Researcher: The surface this nanobody covers is a largely helical face of a MADF domain-containing protein from Neoptera.

The target sequence is: MEWSNETVLQFLDFYEQESLIWKPWLSDHKNRNLVFDAWKRIEKNMGGKYSVTELKKKKDSLMASFRACNNKVKESTKSGAGTEDIHI

The starting nanobody is: QVQLVETGGGLVQAGGSLRLSCAASGNTSGIFAMGWYRQAPGKQRELVAAILTRTMTNYADSVQGRFTISRDNAKNAVYLQMNSLTPEDTAVYFCNAEQLSSSNPDAVYDYWGQGTQVTVSS

A model of the two together, with the target as the first chain:
């Protein structure tokens, strides 16, 4: 139903294997048919439970979290909760 | 709760190498990314290198080609091989881990180690 942590980690592994999707320096990266085929392979590997549109949305959310970790630390530590950022 | 412990810091001459290690313990389920940040005196903490699950990496421009991040998912450990060190690399180096929330699928928790000092002498 919802994305379990195990399912998210499985998805990230399949995504990482499809380097055509995320390595912009590959010439085939700009080939829309090949990129679509890569997403369809991920969809199949996930058992068809999520559409390509849903998979792309999840990837965007996870990549935003991955790139924003410094901001999330600032948000949690700015509350003044008594923990220093350097030792949690 | 996740605890992160860094090892491998120290004093090294310019041109030298160090290897940092960080091990995660506690409830490590759902850790999907790990990385290294550094903070020099009077400066903001900055990204050094990060690694998603296995192979997808992101490096600061200033360390590209000199530093290598790697990860052992079975041990929940991340490593930073630092080569060709310069005095500009002197900083406290912090391990970071990102953990998926099991109760809120859009939330991520960040954990930080205590830091390990790296000092590069000229």
């Amino acid at each position: 139903m919802e994305w379990s942590n195990e399912t998210v980690l499985q998805f990230l592994d399949f995504y990482e294997q499809e380097s055509l999707i995320w390595k912009p320096w590959l010439s085939d990266h700009k080939n829309r048919n090949l990129v679509f085929d890569a997403w369809k392979r991920i969809e199949k590997n996930m058992g068809g439970k999520y559409s390509v549109t849903e998979l792309k949305k999840k990837k965007d959310s996870l990549m935003a979290s991955f790139r924003a970790c410094n901001n999330k630390v600032k948000e949690s530590t700015k509350s003044g909760a008594g923990t220093e950022d350097i030792h949690i | 709760q996740v605890q992160l412990v860094e090892t491998g810091g120290g004093l090294v001459q310019a041109g030298g190498s160090l290897r940092l290690s960080c091990a995660a313990s506690g409830n490590t389920s759902g850790i999907f990314a790990m990385g290294w940040y550094r903070q020099a005196p009077g400066k903001q903490r900055e990204l050094v290198a990060a690694i998603l699950t296995r192979t997808m990496t992101n490096y600061a421009d200033s360390v590209q080609g000199r530093f290598t991040i790697s990860r052992d998912n079975a041990k929940n450990a991340v490593y930073l091989q630092m080569n060709s060190l310069t005095p500009e690399d002197t900083a406290v180096y912090f391990c970071n881990a990102e953990q998926l929330s099991s109760s809120n699928p859009d939330a991520v928790y960040d954990y930080w180690g205590q830091g390990t000092q790296v000092t590069v002498s000229s």

What meets what, numbering sequentially along each chain?

Modeller: The structures and binding effects here are all computed, with no experimental measurements behind them. CDR1 and CDR2 of the binder lie against the target's L12 and F66, and CDR2 also reaches D13, Y15, E16, W22 and M63. CDR3 touches the target's N5, V8 and S65.

Researcher: The first design makes S101→D and P105→T in CDR3. The serine only grazes the target's N5, and the proline its K58. What happens?

Modeller: The pair is predicted to stabilize the complex, so this becomes the reference, the design to build on and compare with. D101 stays peripheral, but T105 packs against the target's N5 and V8 and hydrogen-bonds to K58. The pose shifts, and binder D106 gains a salt bridge to K58 and a hydrogen bond to S61. Threonine offers polar groups that proline lacks, which may help, though the two mutations are not separated.

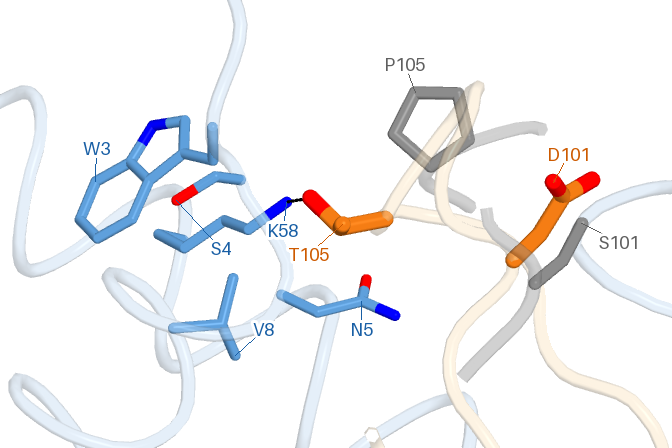
P105→T and S101→D near the target's N5, V8 and K58, with old side chains gray, new ones orange and target residues blue. In every panel, a dashed line is a polar contact in that particular model; the discussion ignores those that don't recur across predictions.

Researcher: What about S29→G with L100→G? Binder S29 brushes the target's N5, while L100 lies against N5, V8 and L9 and has a backbone hydrogen bond to N5.

Modeller: That is predicted to destabilize the complex greatly, and no reliable pose emerges. Glycine removes the leucine's nonpolar surface, and both loops may become floppier.

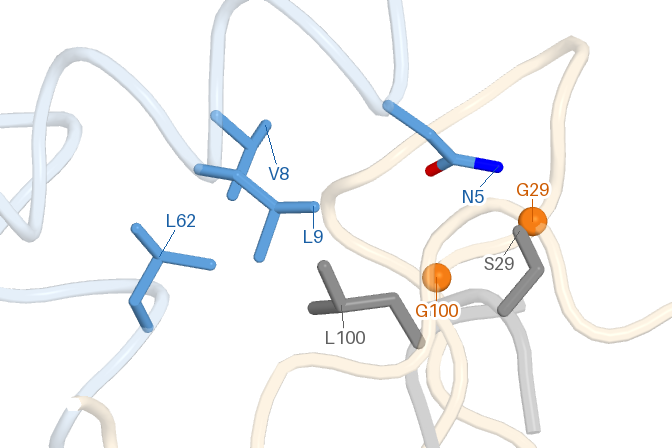
L100→G and S29→G with the target's N5, V8, L9 and L62.

Researcher: And A33→P with I51→R? The alanine rests on the target's F66, which the isoleucine hardly reaches.

Modeller: These are predicted to destabilize it severely, leaving the binder's placement uncertain. Proline may distort the backbone beside F66, or arginine may disturb a position that usually faces the nanobody's core.

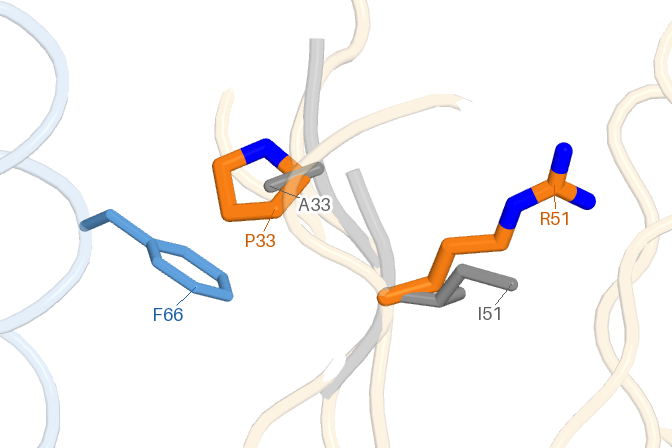
A33→P and I51→R near the target's F66, laid onto the earlier pose.

Researcher: Next come R54→T and D110→E. Binder R54 has a salt bridge to the target's D13 and a backbone hydrogen bond to E16, while D110 only skims C69.

Modeller: This design is predicted to stabilize the complex and becomes the reference. In a shifted pose, T54 gives up D13 but adds a hydrogen bond to E16, as does its neighbour T55, although binder T53 and M56 lose backbone bonds there. E110 packs against C69 and forms salt bridges with the target's K72 and K74. Glutamate's extra carbon plausibly supplies the reach, and a hydroxyl suits E16, so either change could contribute.

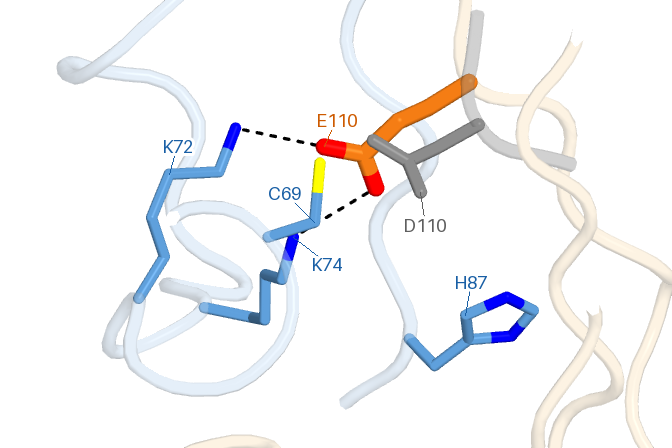
D110→E with the target's C69, K72, K74 and H87.

Researcher: How does G30→L fare with E110→Q? The glycine sits lightly by the target's N5 and L9, and E110 has those contacts with C69 and the lysines.

Modeller: Together they are predicted to destabilize the complex sharply, with no trustworthy pose. Neutral glutamine cannot form salt bridges, and leucine may not fit where glycine sits.

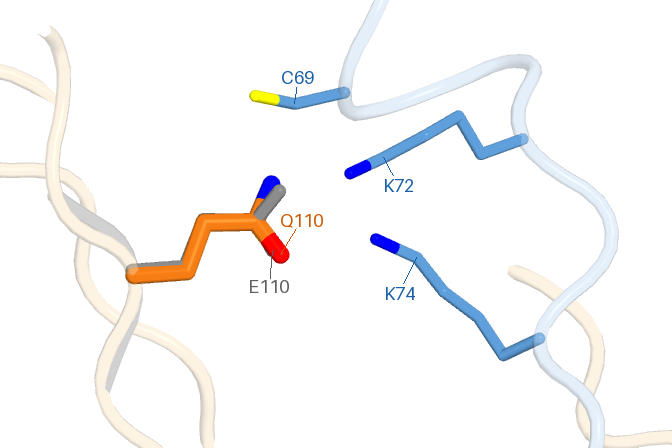
E110→Q with the target's C69, K72 and K74, laid onto the earlier pose.

Researcher: Consider I31→Y and T54→Y. Binder I31 grazes the target's L9, and T54 hydrogen-bonds to E16.

Modeller: The design is predicted to destabilize the complex considerably. Y31 still scarcely meets L9, and Y54 lies against E16 without the hydrogen bonds. As the pose moves, binder F32 gains contact with L62, S65 and F66, but T105 leaves N5 and V8. Tyrosine probably holds its hydroxyl too far out to replace threonine's.

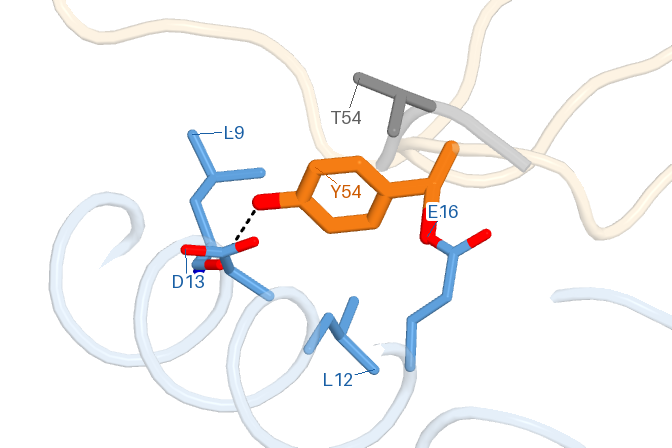
T54→Y with the target's L9, L12, D13 and E16.

Researcher: What if T54→Y comes with D106→E? Besides T54's bonds to the target's E16, this involves D106's links to K58 and S61.

Modeller: That too is predicted to destabilize the complex greatly, and the pose is unresolved. Tyrosine at 54 is a shared suspect, though the longer glutamate could also misplace the charge facing K58.

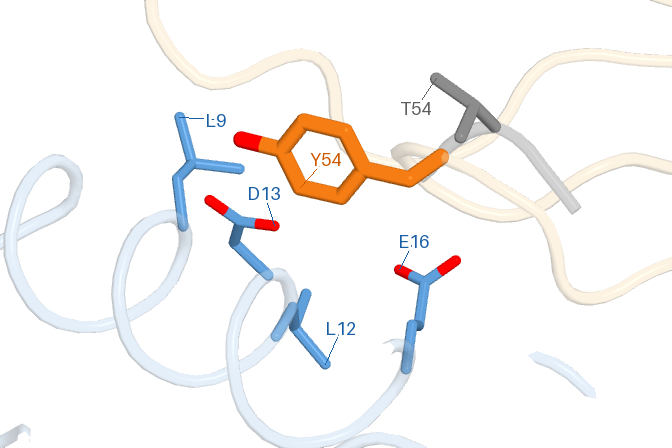
T54→Y in this design, beside the target's L9, L12, D13 and E16.

Researcher: Then G30→M and V108→F? In the reference, G30 just brushes the target's N5 and L9, and V108 its S65 and C69.

Modeller: They are predicted to destabilize the complex heavily, giving no dependable arrangement. Both add bulk, and light contact need not mean spare room.

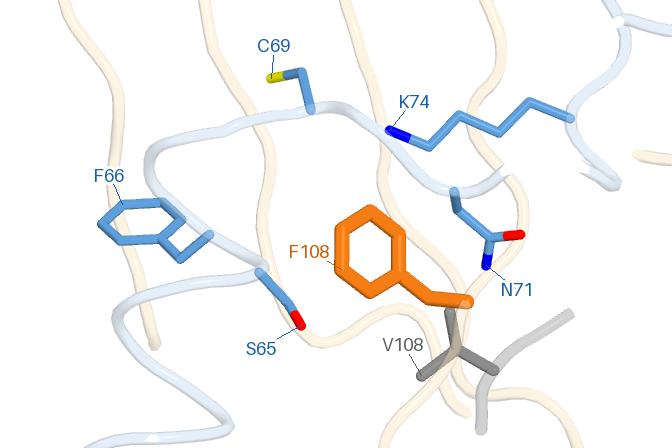
V108→F near the target's S65, F66, C69 and K74.

Researcher: How about I31→K and T55→V? The isoleucine is at the edge of the target's L9, while the threonine packs against E16 and hydrogen-bonds to it.

Modeller: This is predicted to destabilize the complex. K31 gains packing with L9 and a salt bridge to D13, while V55 trades E16 for Y15 and W22. The pose shifts, taking binder F32 off L12 and A33 off F66. Valine resembles threonine without the hydroxyl, and the new contacts apparently do not repay those lost.

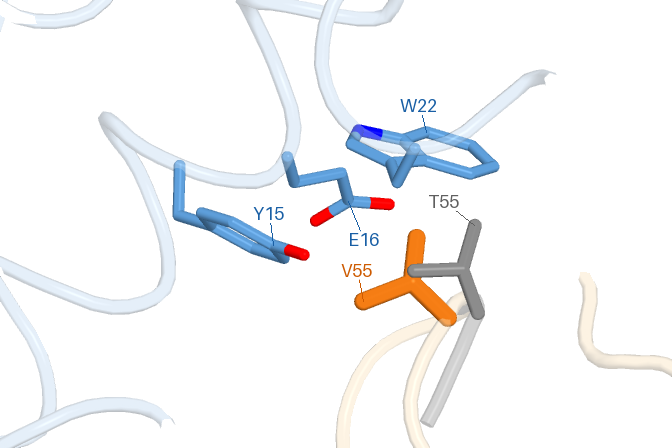
T55→V with the target's Y15, E16 and W22, the old binder laid onto the new pose.

Researcher: What of S29→T and S102→E, where both serines only skim the target's N5?

Modeller: They are predicted to destabilize the complex. Both new residues remain marginal. Binder L100 loses its backbone hydrogen bond to N5 while M56 regains one to E16, so the contacts offer no clear explanation.

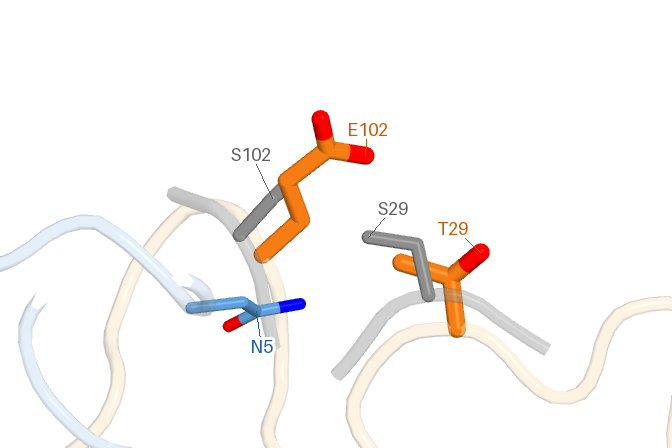
S102→E and S29→T near the target's N5.

Researcher: Suppose S29→T is paired with L100→I. S29 grazes the target's N5, and L100 has its backbone bond to N5 and packs against N5, V8 and L9.

Modeller: That pairing is predicted to destabilize the complex by a large margin. I100 keeps the packing but not the hydrogen bond, and in the shifted pose binder T55 loses packing and a hydrogen bond with E16. Isoleucine branches nearer the backbone, which may reposition the loop, though T29 could share responsibility.

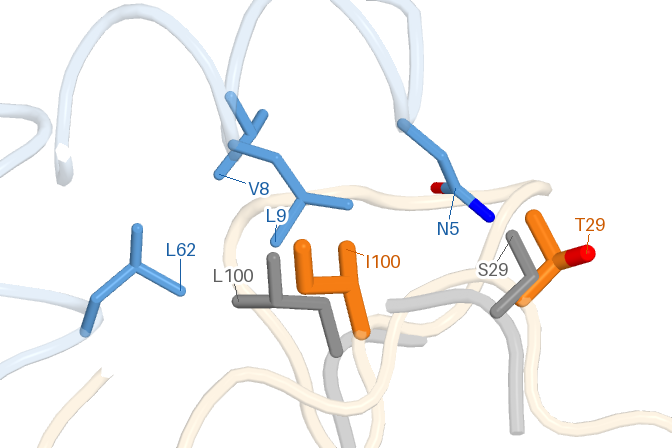
L100→I and S29→T with the target's N5, V8, L9 and L62.

Researcher: And T53→V with M56→R? Binder T53 touches the target's L12 and hydrogen-bonds to E16, while M56 lies against Y15, E16, W22 and M63.

Modeller: These are predicted to destabilize the complex severely, and no convincing pose is found. Valine removes a hydroxyl from beside E16, and arginine brings charge to a largely nonpolar patch. Either could be costly.

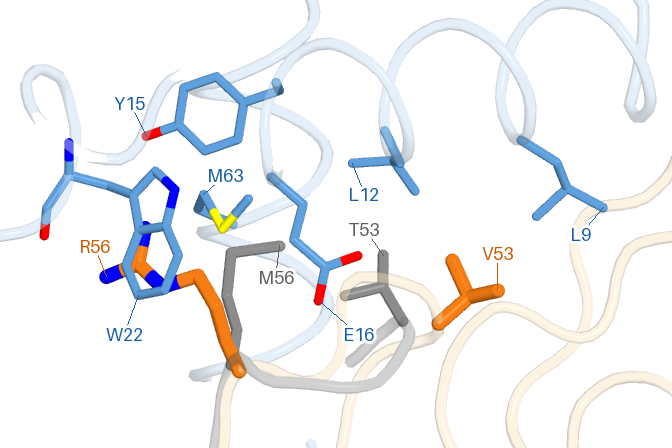
M56→R and T53→V near the target's L12, Y15, E16, W22 and M63, laid onto the earlier pose.

Researcher: What happens with L52→Q and T105→E? The leucine rests on the target's M63 and F66. The threonine touches N5 and V8 and hydrogen-bonds to K58.

Modeller: The design is predicted to destabilize the complex greatly, with its placement left in doubt. Glutamine probably suits M63 and F66 poorly. Glutamate might pair with K58, but would also put charge near V8 and the binder's own D106.

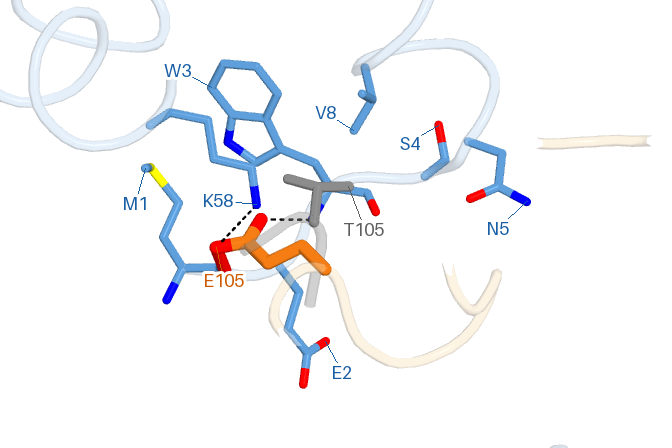
T105→E near the target's W3, N5, V8 and K58.

Researcher: Take G30→N with L100→I. Both old residues are by the target's N5 and L9, the glycine loosely and the leucine closely, also covering V8.

Modeller: Again the pair is predicted to destabilize the complex sharply, without a reliable pose. Every replacement at 30 or 100 fares badly, suggesting a need for glycine's compactness and leucine's shape, but each comes with a second mutation.

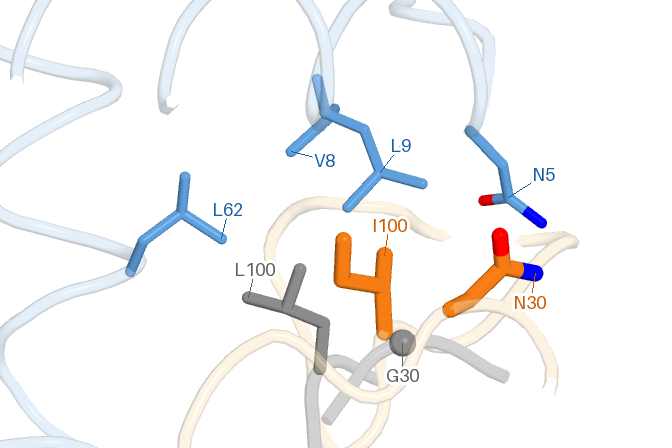
L100→I and G30→N with the target's N5, V8, L9 and L62.

Researcher: How do F32→D and A33→L fare? Binder F32 packs against the target's L12, and A33 against F66.

Modeller: They are predicted to destabilize the complex heavily, and the pose cannot be settled. Aspartate swaps an aromatic contact for a charge beside L12, and leucine may crowd F66.

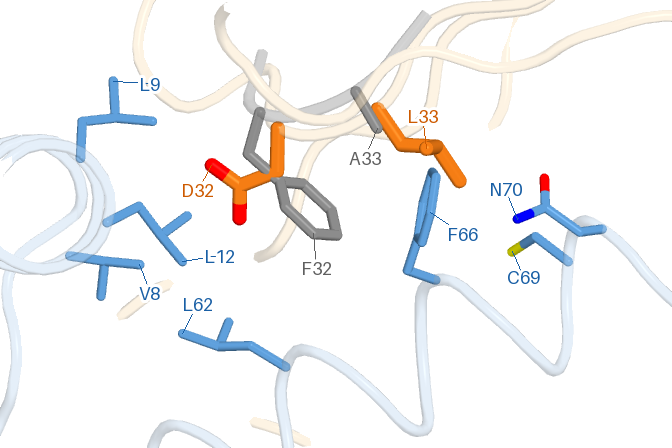
A33→L and F32→D near the target's L12, L62 and F66, laid onto the earlier pose.

Researcher: What about T53→S and E98→I? Binder T53 touches the target's L12 and hydrogen-bonds to E16, and E98 lies against C69.

Modeller: This design is predicted to stabilize the complex greatly and becomes the reference. S53 keeps both contacts, and I98 still meets C69. Binder F32 gains contact with L62, and L52 and M56 with L12. Serine retains the hydroxyl with less bulk, perhaps letting CDR2 settle closer, while isoleucine may suit the fairly nonpolar cysteine better than a charge does. Their shares cannot be separated.

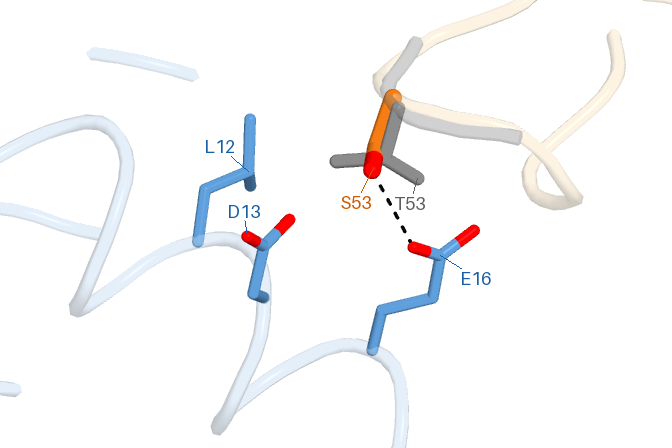
T53→S with the target's L12, D13 and E16.

Researcher: Which design is best overall?

Modeller: That one, carrying T53→S, R54→T, E98→I, S101→D, P105→T and D110→E. It has a confidently modelled interface and is predicted to stabilize the complex greatly relative to the start.

Its sequence is: QVQLVETGGGLVQAGGSLRLSCAASGNTSGIFAMGWYRQAPGKQRELVAAILSTTMTNYADSVQGRFTISRDNAKNAVYLQMNSLTPEDTAVYFCNAIQLDSSNTDAVYEYWGQGTQVTVSS

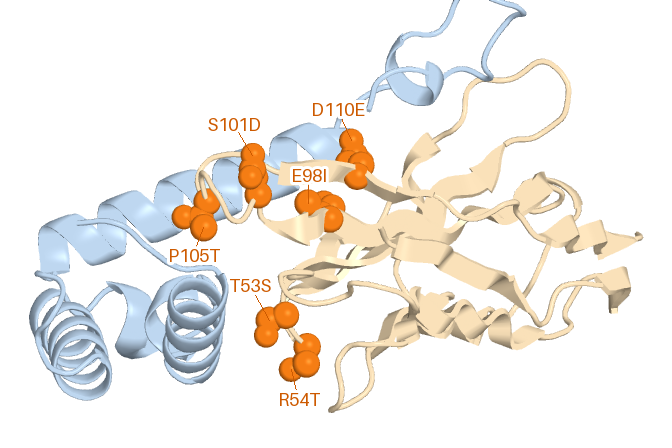
The whole final complex, target pale blue and binder pale orange, with side chains that differ from the start as orange spheres.

Researcher: So what does this target want from a binder?

Modeller: The predictions favor nonpolar cover for the target's L12, L62, M63 and F66, supplied by binder F32, L52 and the small A33 and A50, with M56 reaching Y15 and W22. They favor small hydroxyl side chains at binder positions 53 to 55 around the target's E16. In CDR3, they favor isoleucine at 98 against C69, leucine at 100 and threonine at 105 against N5 and V8, aspartate at 106 for K58 and glutamate at 110 for K74. The framework contributes too, with binder Y37, R45, L47 and W112 meeting the target between C69 and K74.

With the caveat that every mutation comes paired, the predictions argue against added bulk at binder positions 30, 33, 54 and 108, polar or charged replacements at 32, 52 and 56, reshaping L100, and removing the hydroxyls or acids that face the target's charges.